The target is ribose 5-phosphate isomerase B.

Target sequence: MILYMGADHAGYPLKEFLKNHLAQQGYEILDVGVYSENPADYPDIAHTLTAKLVQETRPALGILICGTGIGMSIAANKRPGIRAANASEPVSAALAREHNNANILCLGARVVGPELARATVEAFLRTGFSHEDRHHRRVQKLELNGGDCASHTD

Starting binder sequence: GIEEAVEKYIKGGMLPGAYAKVQKLMEEGNYAEALKIAIEYMEAVYGSAAKEIIEMFKKMLKEVQ

Here is the predicted structure of the unmutated complex.
Amino acid sequence: MILYMGADHAGYPLKEFLKNHLAQQGYEILDVGVYSENPADYPDIAHTLTAKLVQETRPALGILICGTGIGMSIAANKRPGIRAANASEPVSAALAREHNNANILCLGARVVGPELARATVEAFLRTGFSHEDRHHRRVQKLELNGGDCASHTD
Amino acid sequence: GIEEAVEKYIKGGMLPGAYAKVQKLMEEGNYAEALKIAIEYMEAVYGSAAKEIIEMFKKMLKEVQ
Repeated sequence: MILYMGADHAGYPLKEFLKNHLAQQGYEILDVGVYSENPADYPDIAHTLTAKLVQETRPALGILICGTGIGMSIAANKRPGIRAANASEPVSAALAREHNNANILCLGARVVGPELARATVEAFLRTGFSHEDRHHRRVQKLELNGGDCASHTD
Repeated sequence: GIEEAVEKYIKGGMLPGAYAKVQKLMEEGNYAEALKIAIEYMEAVYGSAAKEIIEMFKKMLKEVQ
């Protein structure tokens, strides 16, 4: 499993904490920045990560971190094929995977402490998509690509 | 057929780049490699939650090898 990670300056310390923990668990981590606490615009990080993620041909997920996680989820969801979930605890993170096939978890570094963030990320990464017909149908309806998508007729 | 199963269970679930690779392999007639990639992806991302779908794809892989 490949894991893309990105953060703005507010999320940088939490990204480094999580990255070190997850690397010890055997994830192949591709860190798209930032690499310091120097000010950065969260949409630039989100657009860099999502552009790489949608081109990835191997199994992959992403983690985006800003102050609240909300800006990251808004920015990431602008890219077709991305399903970014802002979750601040393990139950919502697991359900985002299980029910919504979320491919990016967004965290708020000013919202969660490091141990809660770690537990939330672990729940996100360990939970598989259920692929029940109702969830699959709803996931297919998220894309706005006109009448050529089967999700509009299901 | 294989194309129908890939569209039903994989389209919209895989990342766009991964799905495009599966489609290209099927267009080239390389169904075995397309199914191997789809199975690997589902095992990594769907996990045990989609066991029945994964086993169906594994049976299709045996039929084309």

All structures and binding effects described here are computed, and none has been measured.

## Mutant 1: L15→Y

The binder's loop residue L15 rests against the target's L53, A60 and N103. What happens if it becomes tyrosine?

Result: The substitution is predicted to be severely damaging, and leucine stays. The mutant has no reliable bound arrangement, so there are no new contacts to inspect. A larger, more polar ring may fit poorly in this mostly nonpolar patch.

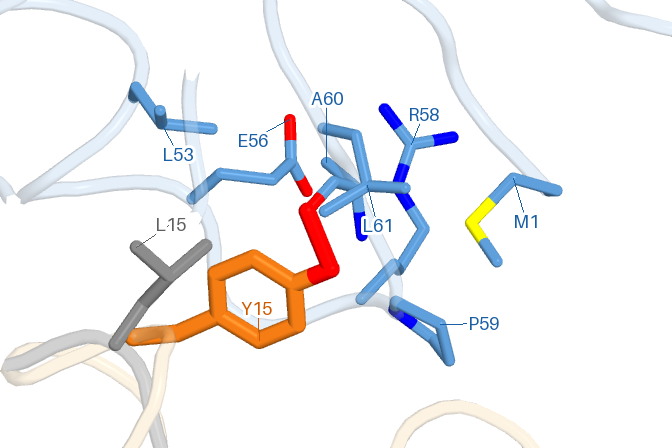
L15→Y near the target's L53, A60 and L61, with the old side chain gray, the new one orange and target residues blue. Only one of the repeated predictions is pictured each time, with dashes for its possible hydrogen bonds; the text goes by what most predictions agree on, which may be fewer bonds.

## Mutant 2: K21→L + Y46→F

In the binder, K21 of helix 2 touches the target's T57, and Y46 of helix 3 lies against the target's F129 and H131. How does the design fare with both made less polar?

Result: The pair is predicted to be tolerated, with no clear gain, and is not kept. Both new side chains keep the old partners, suggesting that neither the lysine's charge nor the tyrosine's hydroxyl contributes much.

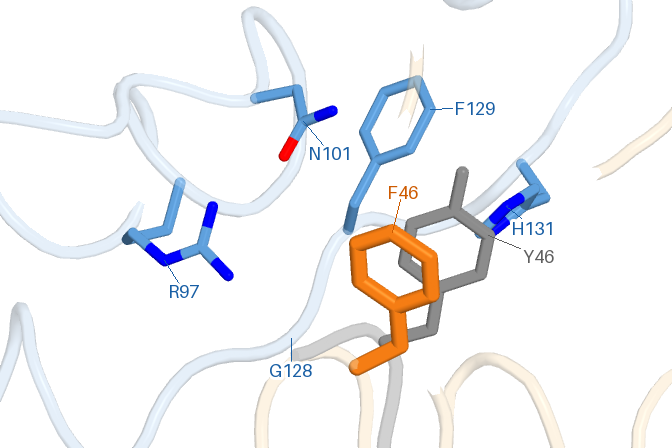
Y46→F beside the target's R97, F129 and H131.

## Mutant 3: M26→L

M26, in binder helix 2, has no lasting contact with the target. Does leucine here make a difference?

Result: Predicted binding is essentially unchanged, so methionine remains. Leucine also stays clear of the target, which probably explains the lack of effect.

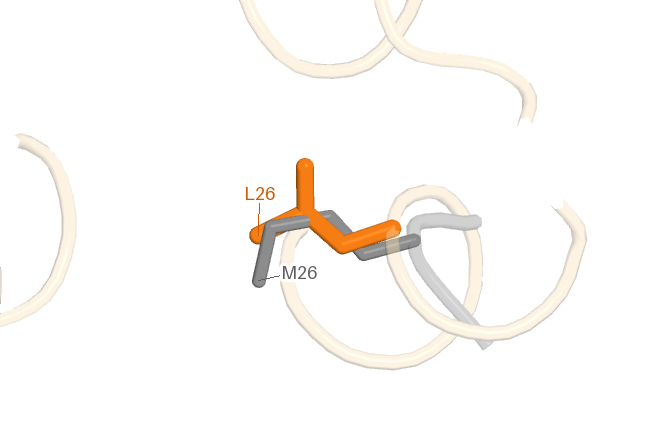
M26→L, with no target residue near enough to be drawn.

## Mutant 4: Y9→Q + L15→Y

Y9, in binder helix 1, touches the target's H131 and hydrogen-bonds to it through its backbone, while binder L15 meets the target's L53, A60 and N103. What do glutamine at 9 and tyrosine at 15 do together?

Result: This combination is predicted to be damaging and is dropped. Q9 bonds to H131 and Y15 to the backbone of A60, but the binder shifts, losing backbone hydrogen bonds to the target's H136 and N101. Mutant 1 makes the bulky tyrosine the likelier cause, though the effect of Q9 is not isolated.

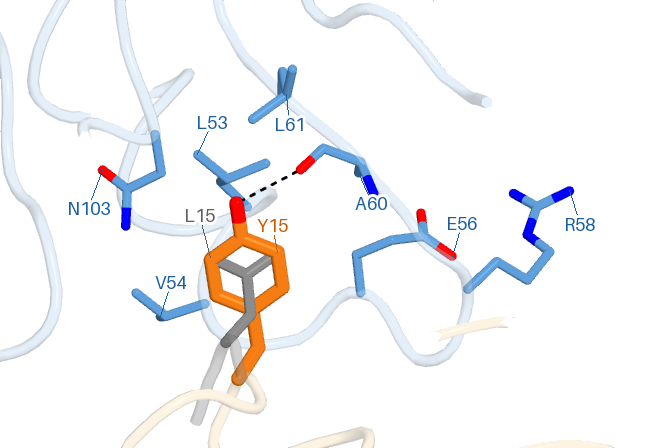
L15→Y among the target's L53, V54, A60 and N103.

## Mutant 5: Y46→H

Binder Y46 leans on the target's F129 and H131. How does the smaller ring of histidine compare?

Result: Histidine is predicted to be advantageous, and this mutant becomes the best design so far. H46 keeps both ring contacts and adds a hydrogen bond to the backbone of F129, while binder M42, V45 and A49 gain contacts with the target. A compact ring able to hydrogen-bond seems to seat this region better, outweighing contacts lost at binder Y9 and G13.

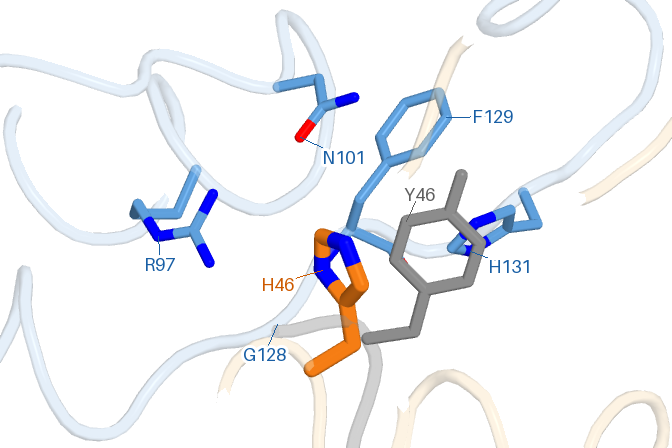
Y46→H beside the target's R97, G128, F129 and H131.

## Mutant 6: E4→R

E4, in binder helix 1, makes no persistent contact with the target. What does reversing its charge do?

Result: The reversal is predicted to be neutral and is not carried forward. Arginine finds no regular partner either, so charge here appears to matter little.

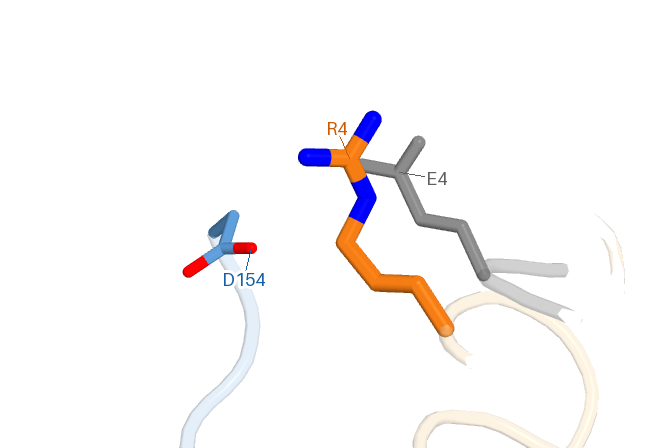
E4→R with the target's D154.

## Mutant 7: E3→R + G13→S

Binder E3, in helix 1, does not engage the target, and G13, in the loop, only grazes the target's N101 and H131. What follows from placing arginine at 3 and serine at 13?

Result: The pair is predicted to be advantageous, and both substitutions join the best design so far. S13 rests on H131 and hydrogen-bonds to it, while its backbone bonds to N101. The backbone of binder K11 now bonds to the target's Q140 and H136, taking over the latter from binder K8. Since R3 has no regular partner, serine is the likelier contributor, but neither substitution is tested alone.

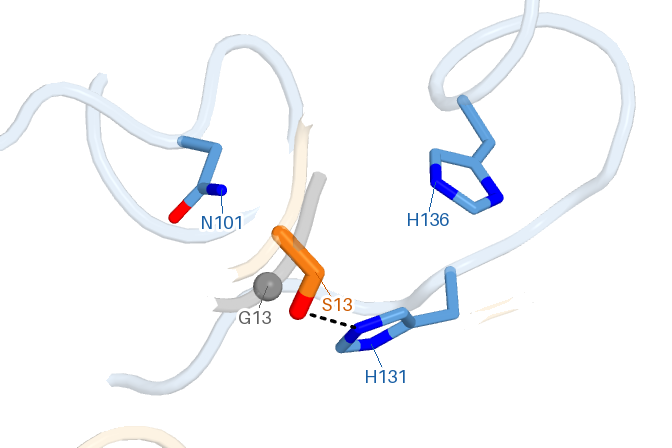
G13→S near the target's N101, H131 and H136.

## Mutant 8: H46→Y

Binder H46 now hydrogen-bonds to the target's R97 and F129 backbone, and lies against F129 and H131. With S13 in place, what does a return to tyrosine do?

Result: The return is predicted to be severely damaging, so histidine stays. Tyrosine still touches both rings and bonds to the target's N101, but lacks histidine's hydrogen bonds. Its bulk may also disturb the binder's loop, where S13 no longer rests on H131.

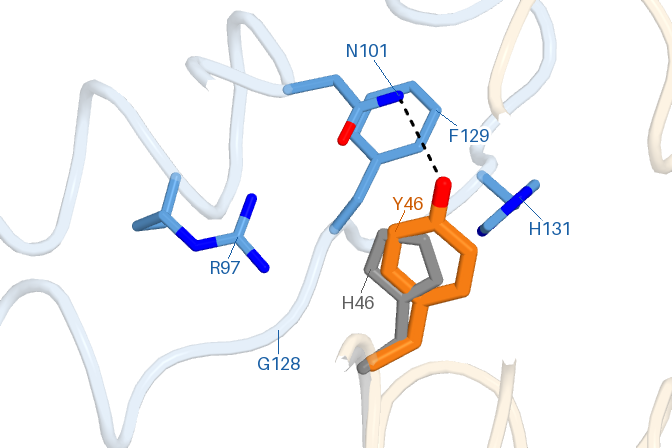
H46→Y beside the target's R97, N101, F129 and H131.

## Mutant 9: K8→L

K8, in binder helix 1, only brushes the target's H136 and Q140. Does exchanging it for leucine matter?

Result: Leucine is predicted to be damaging, and lysine is retained. L8 makes only faint contact with H136, and binder S13 loses its backbone bond to the target's N101. The effect may be indirect, since the contacts at position 8 do not explain it.

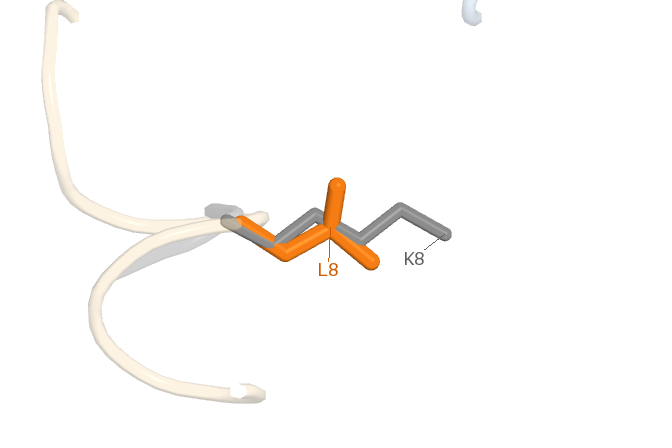
K8→L, with no target residue close enough to appear.

## Mutant 10: S13→K

Binder S13 hydrogen-bonds to the target's H131 and, through its backbone, to N101. How does a long, positively charged lysine do here?

Result: The predicted effect is damaging, so serine stays. K13 still bonds to H131 and reaches the target's F129, but the N101 bond disappears, as do the backbone bonds from binder K11 to the target's H136 and Q140. The longer side chain probably displaces the loop.

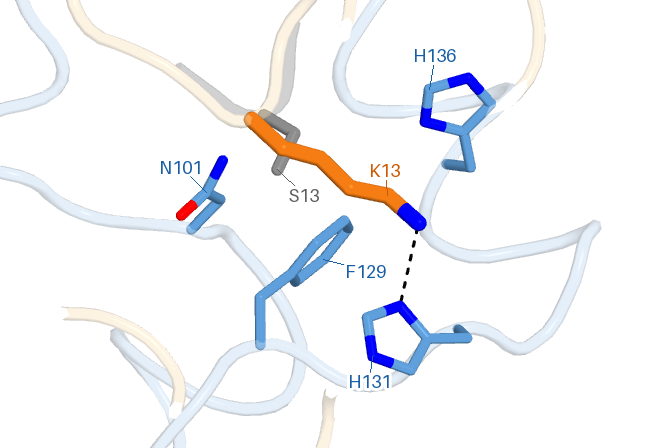
S13→K near the target's N101, F129, H131 and H136.

## Mutant 11: K11→R

The binder's loop residue K11 bonds through its backbone to the target's H136 and Q140. What changes with arginine, which carries the same charge?

Result: Arginine is predicted to be advantageous and enters the best design so far. R11 preserves the backbone bonds and also lies against Q140. Its broad, flat guanidinium group plausibly adds contact surface without disturbing the loop.

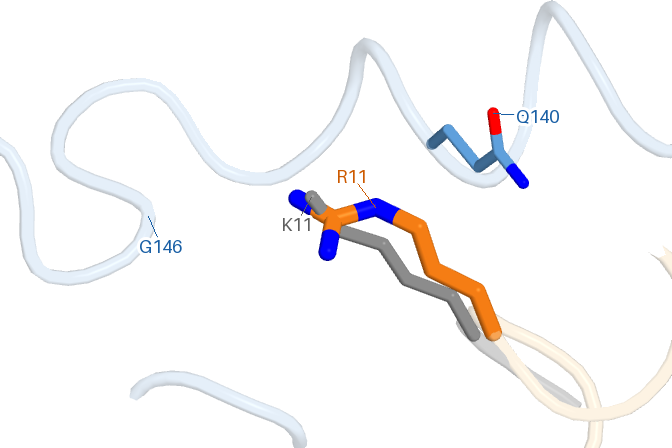
K11→R with the target's Q140 and G146.

## Mutant 12: G12→S

G12, in the same binder loop, makes a backbone hydrogen bond to the target's N101. What happens when it gains serine's small polar side chain?

Result: This substitution is predicted to be damaging, and glycine remains. S12 keeps the N101 bond and adds bonds to the target's R83 and H136, but binder R11 loses its hold on H136 and Q140. The new bonds seem to come at the expense of more useful ones.

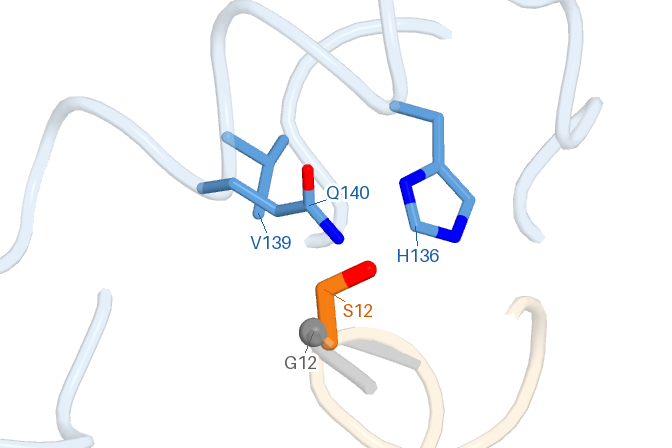
G12→S near the target's H136, V139 and Q140.

## Mutant 13: S13→Q

Binder S13 links the loop to the target's N101 and H131. How does glutamine, also polar and uncharged but longer, compare?

Result: Glutamine is predicted to be severely damaging and is discarded. Q13 touches the target's F129 but gives up serine's contacts with both N101 and H131. As with lysine, length appears to be the problem, and losing the H131 bond as well may explain the larger penalty.

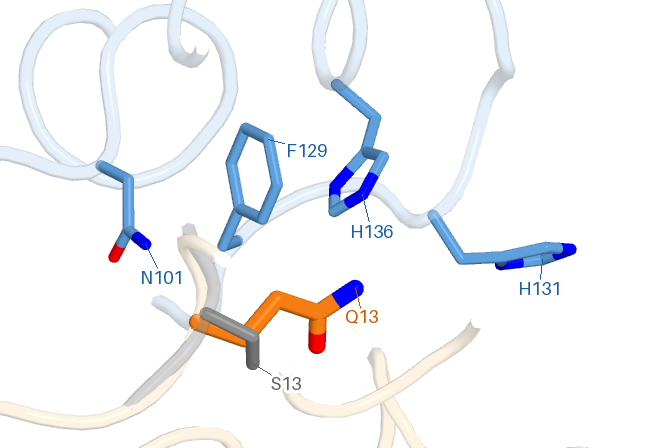
S13→Q near the target's N101, F129 and H131.

## Mutant 14: H46→F

Binder H46 combines contact with the target's F129 and H131 rings with hydrogen bonds to R97 and the F129 backbone. What does the nonpolar ring of phenylalanine do in its place?

Result: A severely damaging effect is predicted, so H46 is kept. Phenylalanine touches the same rings, but its side chain cannot form those hydrogen bonds, and binder R11 and G12 lose contacts too. Together with the tyrosine results, this suggests that an aromatic ring alone is not enough.

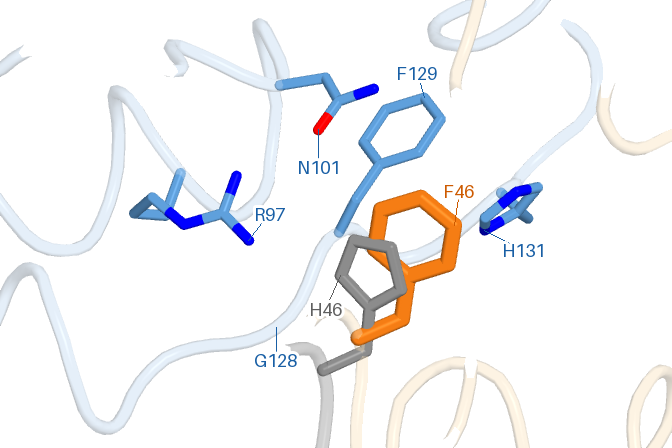
H46→F beside the target's R97, F129 and H131.

## Mutant 15: A18→H

A18, in binder helix 2, touches the target's T57 and shares a backbone-to-backbone hydrogen bond with its E56. What is the effect of enlarging it to histidine?

Result: The enlargement is predicted to be damaging, and alanine stays. H18 keeps the old contacts, bonds to the T57 backbone and reaches the target's R58. These added contacts do not explain the decline.

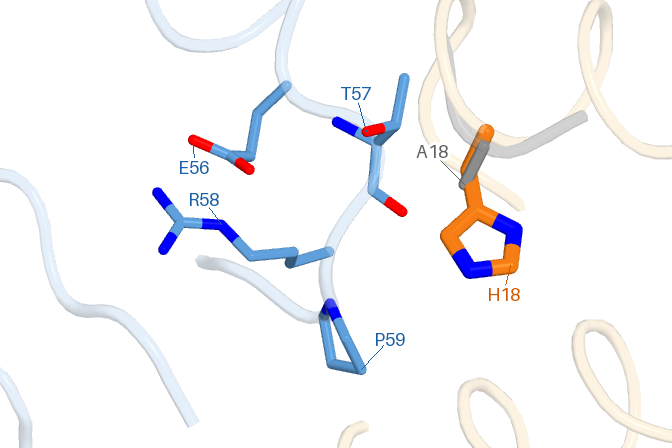
A18→H beside the target's E56, T57 and R58.

## Mutant 16: Y9→N

Y9, in binder helix 1, now only skims the target's H131 and H136. Does replacing its ring with a small amide matter?

Result: Asparagine is predicted to be tolerated, without a clear benefit, and is not adopted. N9 meets the same residues just as lightly, suggesting that this side chain contributes little to the interface.

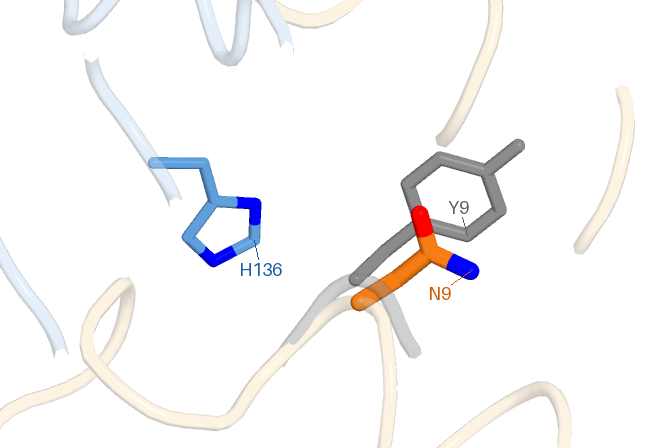
Y9→N with the target's H136.

## Mutant 17: Y41→F

Y41, in binder helix 3, sits against the target's P59. What happens without its hydroxyl?

Result: Predicted binding stays about the same, and tyrosine remains. F41 also sits against P59, so the ring is probably what counts, as is common when aromatic residues meet proline.

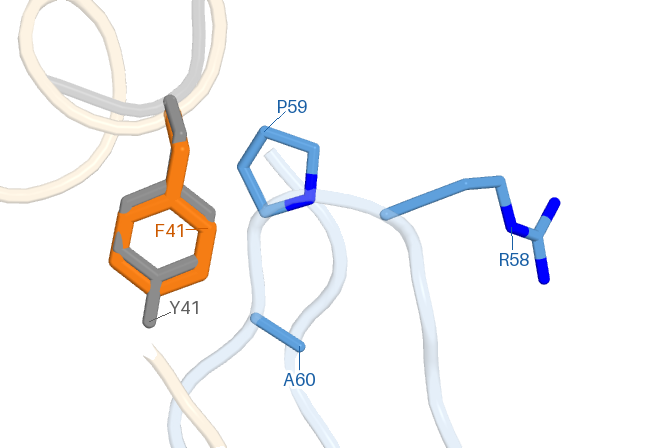
Y41→F beside the target's R58, P59 and A60.

## The final design

The best design overall is mutant 11, which carries E3→R + K11→R + G13→S + Y46→H relative to the start. Together these are predicted to be strongly advantageous, and the interface is modelled with confidence.

Final binder sequence: GIREAVEKYIRGSMLPGAYAKVQKLMEEGNYAEALKIAIEYMEAVHGSAAKEIIEMFKKMLKEVQ

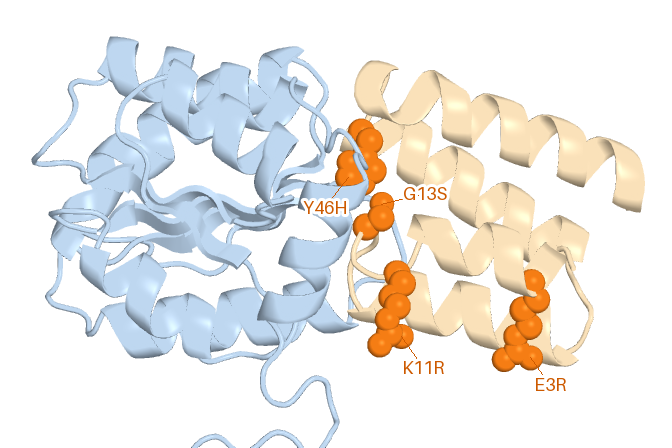
The whole final complex, with the target pale blue, the binder pale orange and the side chains that differ from the start as orange spheres.

## What the target wants from a binder

The predictions favor compact, well-placed polar groups around the target's R97, N101, F129 and H131. Binder position 46 does best with histidine, which offers both ring contact and hydrogen bonds. In the binder's loop, they favor arginine at 11, glycine at 12 and a short, polar serine at 13, an arrangement whose backbone bonds to the target's N101, H136 and Q140.

The other side of the modelled interface is built on packing and backbone pairing. Binder L15 fits against the target's L53, A60 and N103, and the backbones of binder G17 and A18 pair with the target's V54 and E56. Binder Y41, A44 and V45 gather around the target's P59, with either tyrosine or phenylalanine serving at 41.

The predictions argue against tyrosine at binder position 15, tyrosine or phenylalanine at 46, long side chains at 13, serine at 12, histidine at 18 and leucine at 8. Several of these make new contacts and still fare worse, so an added contact is worth weighing against the bonds it may displace.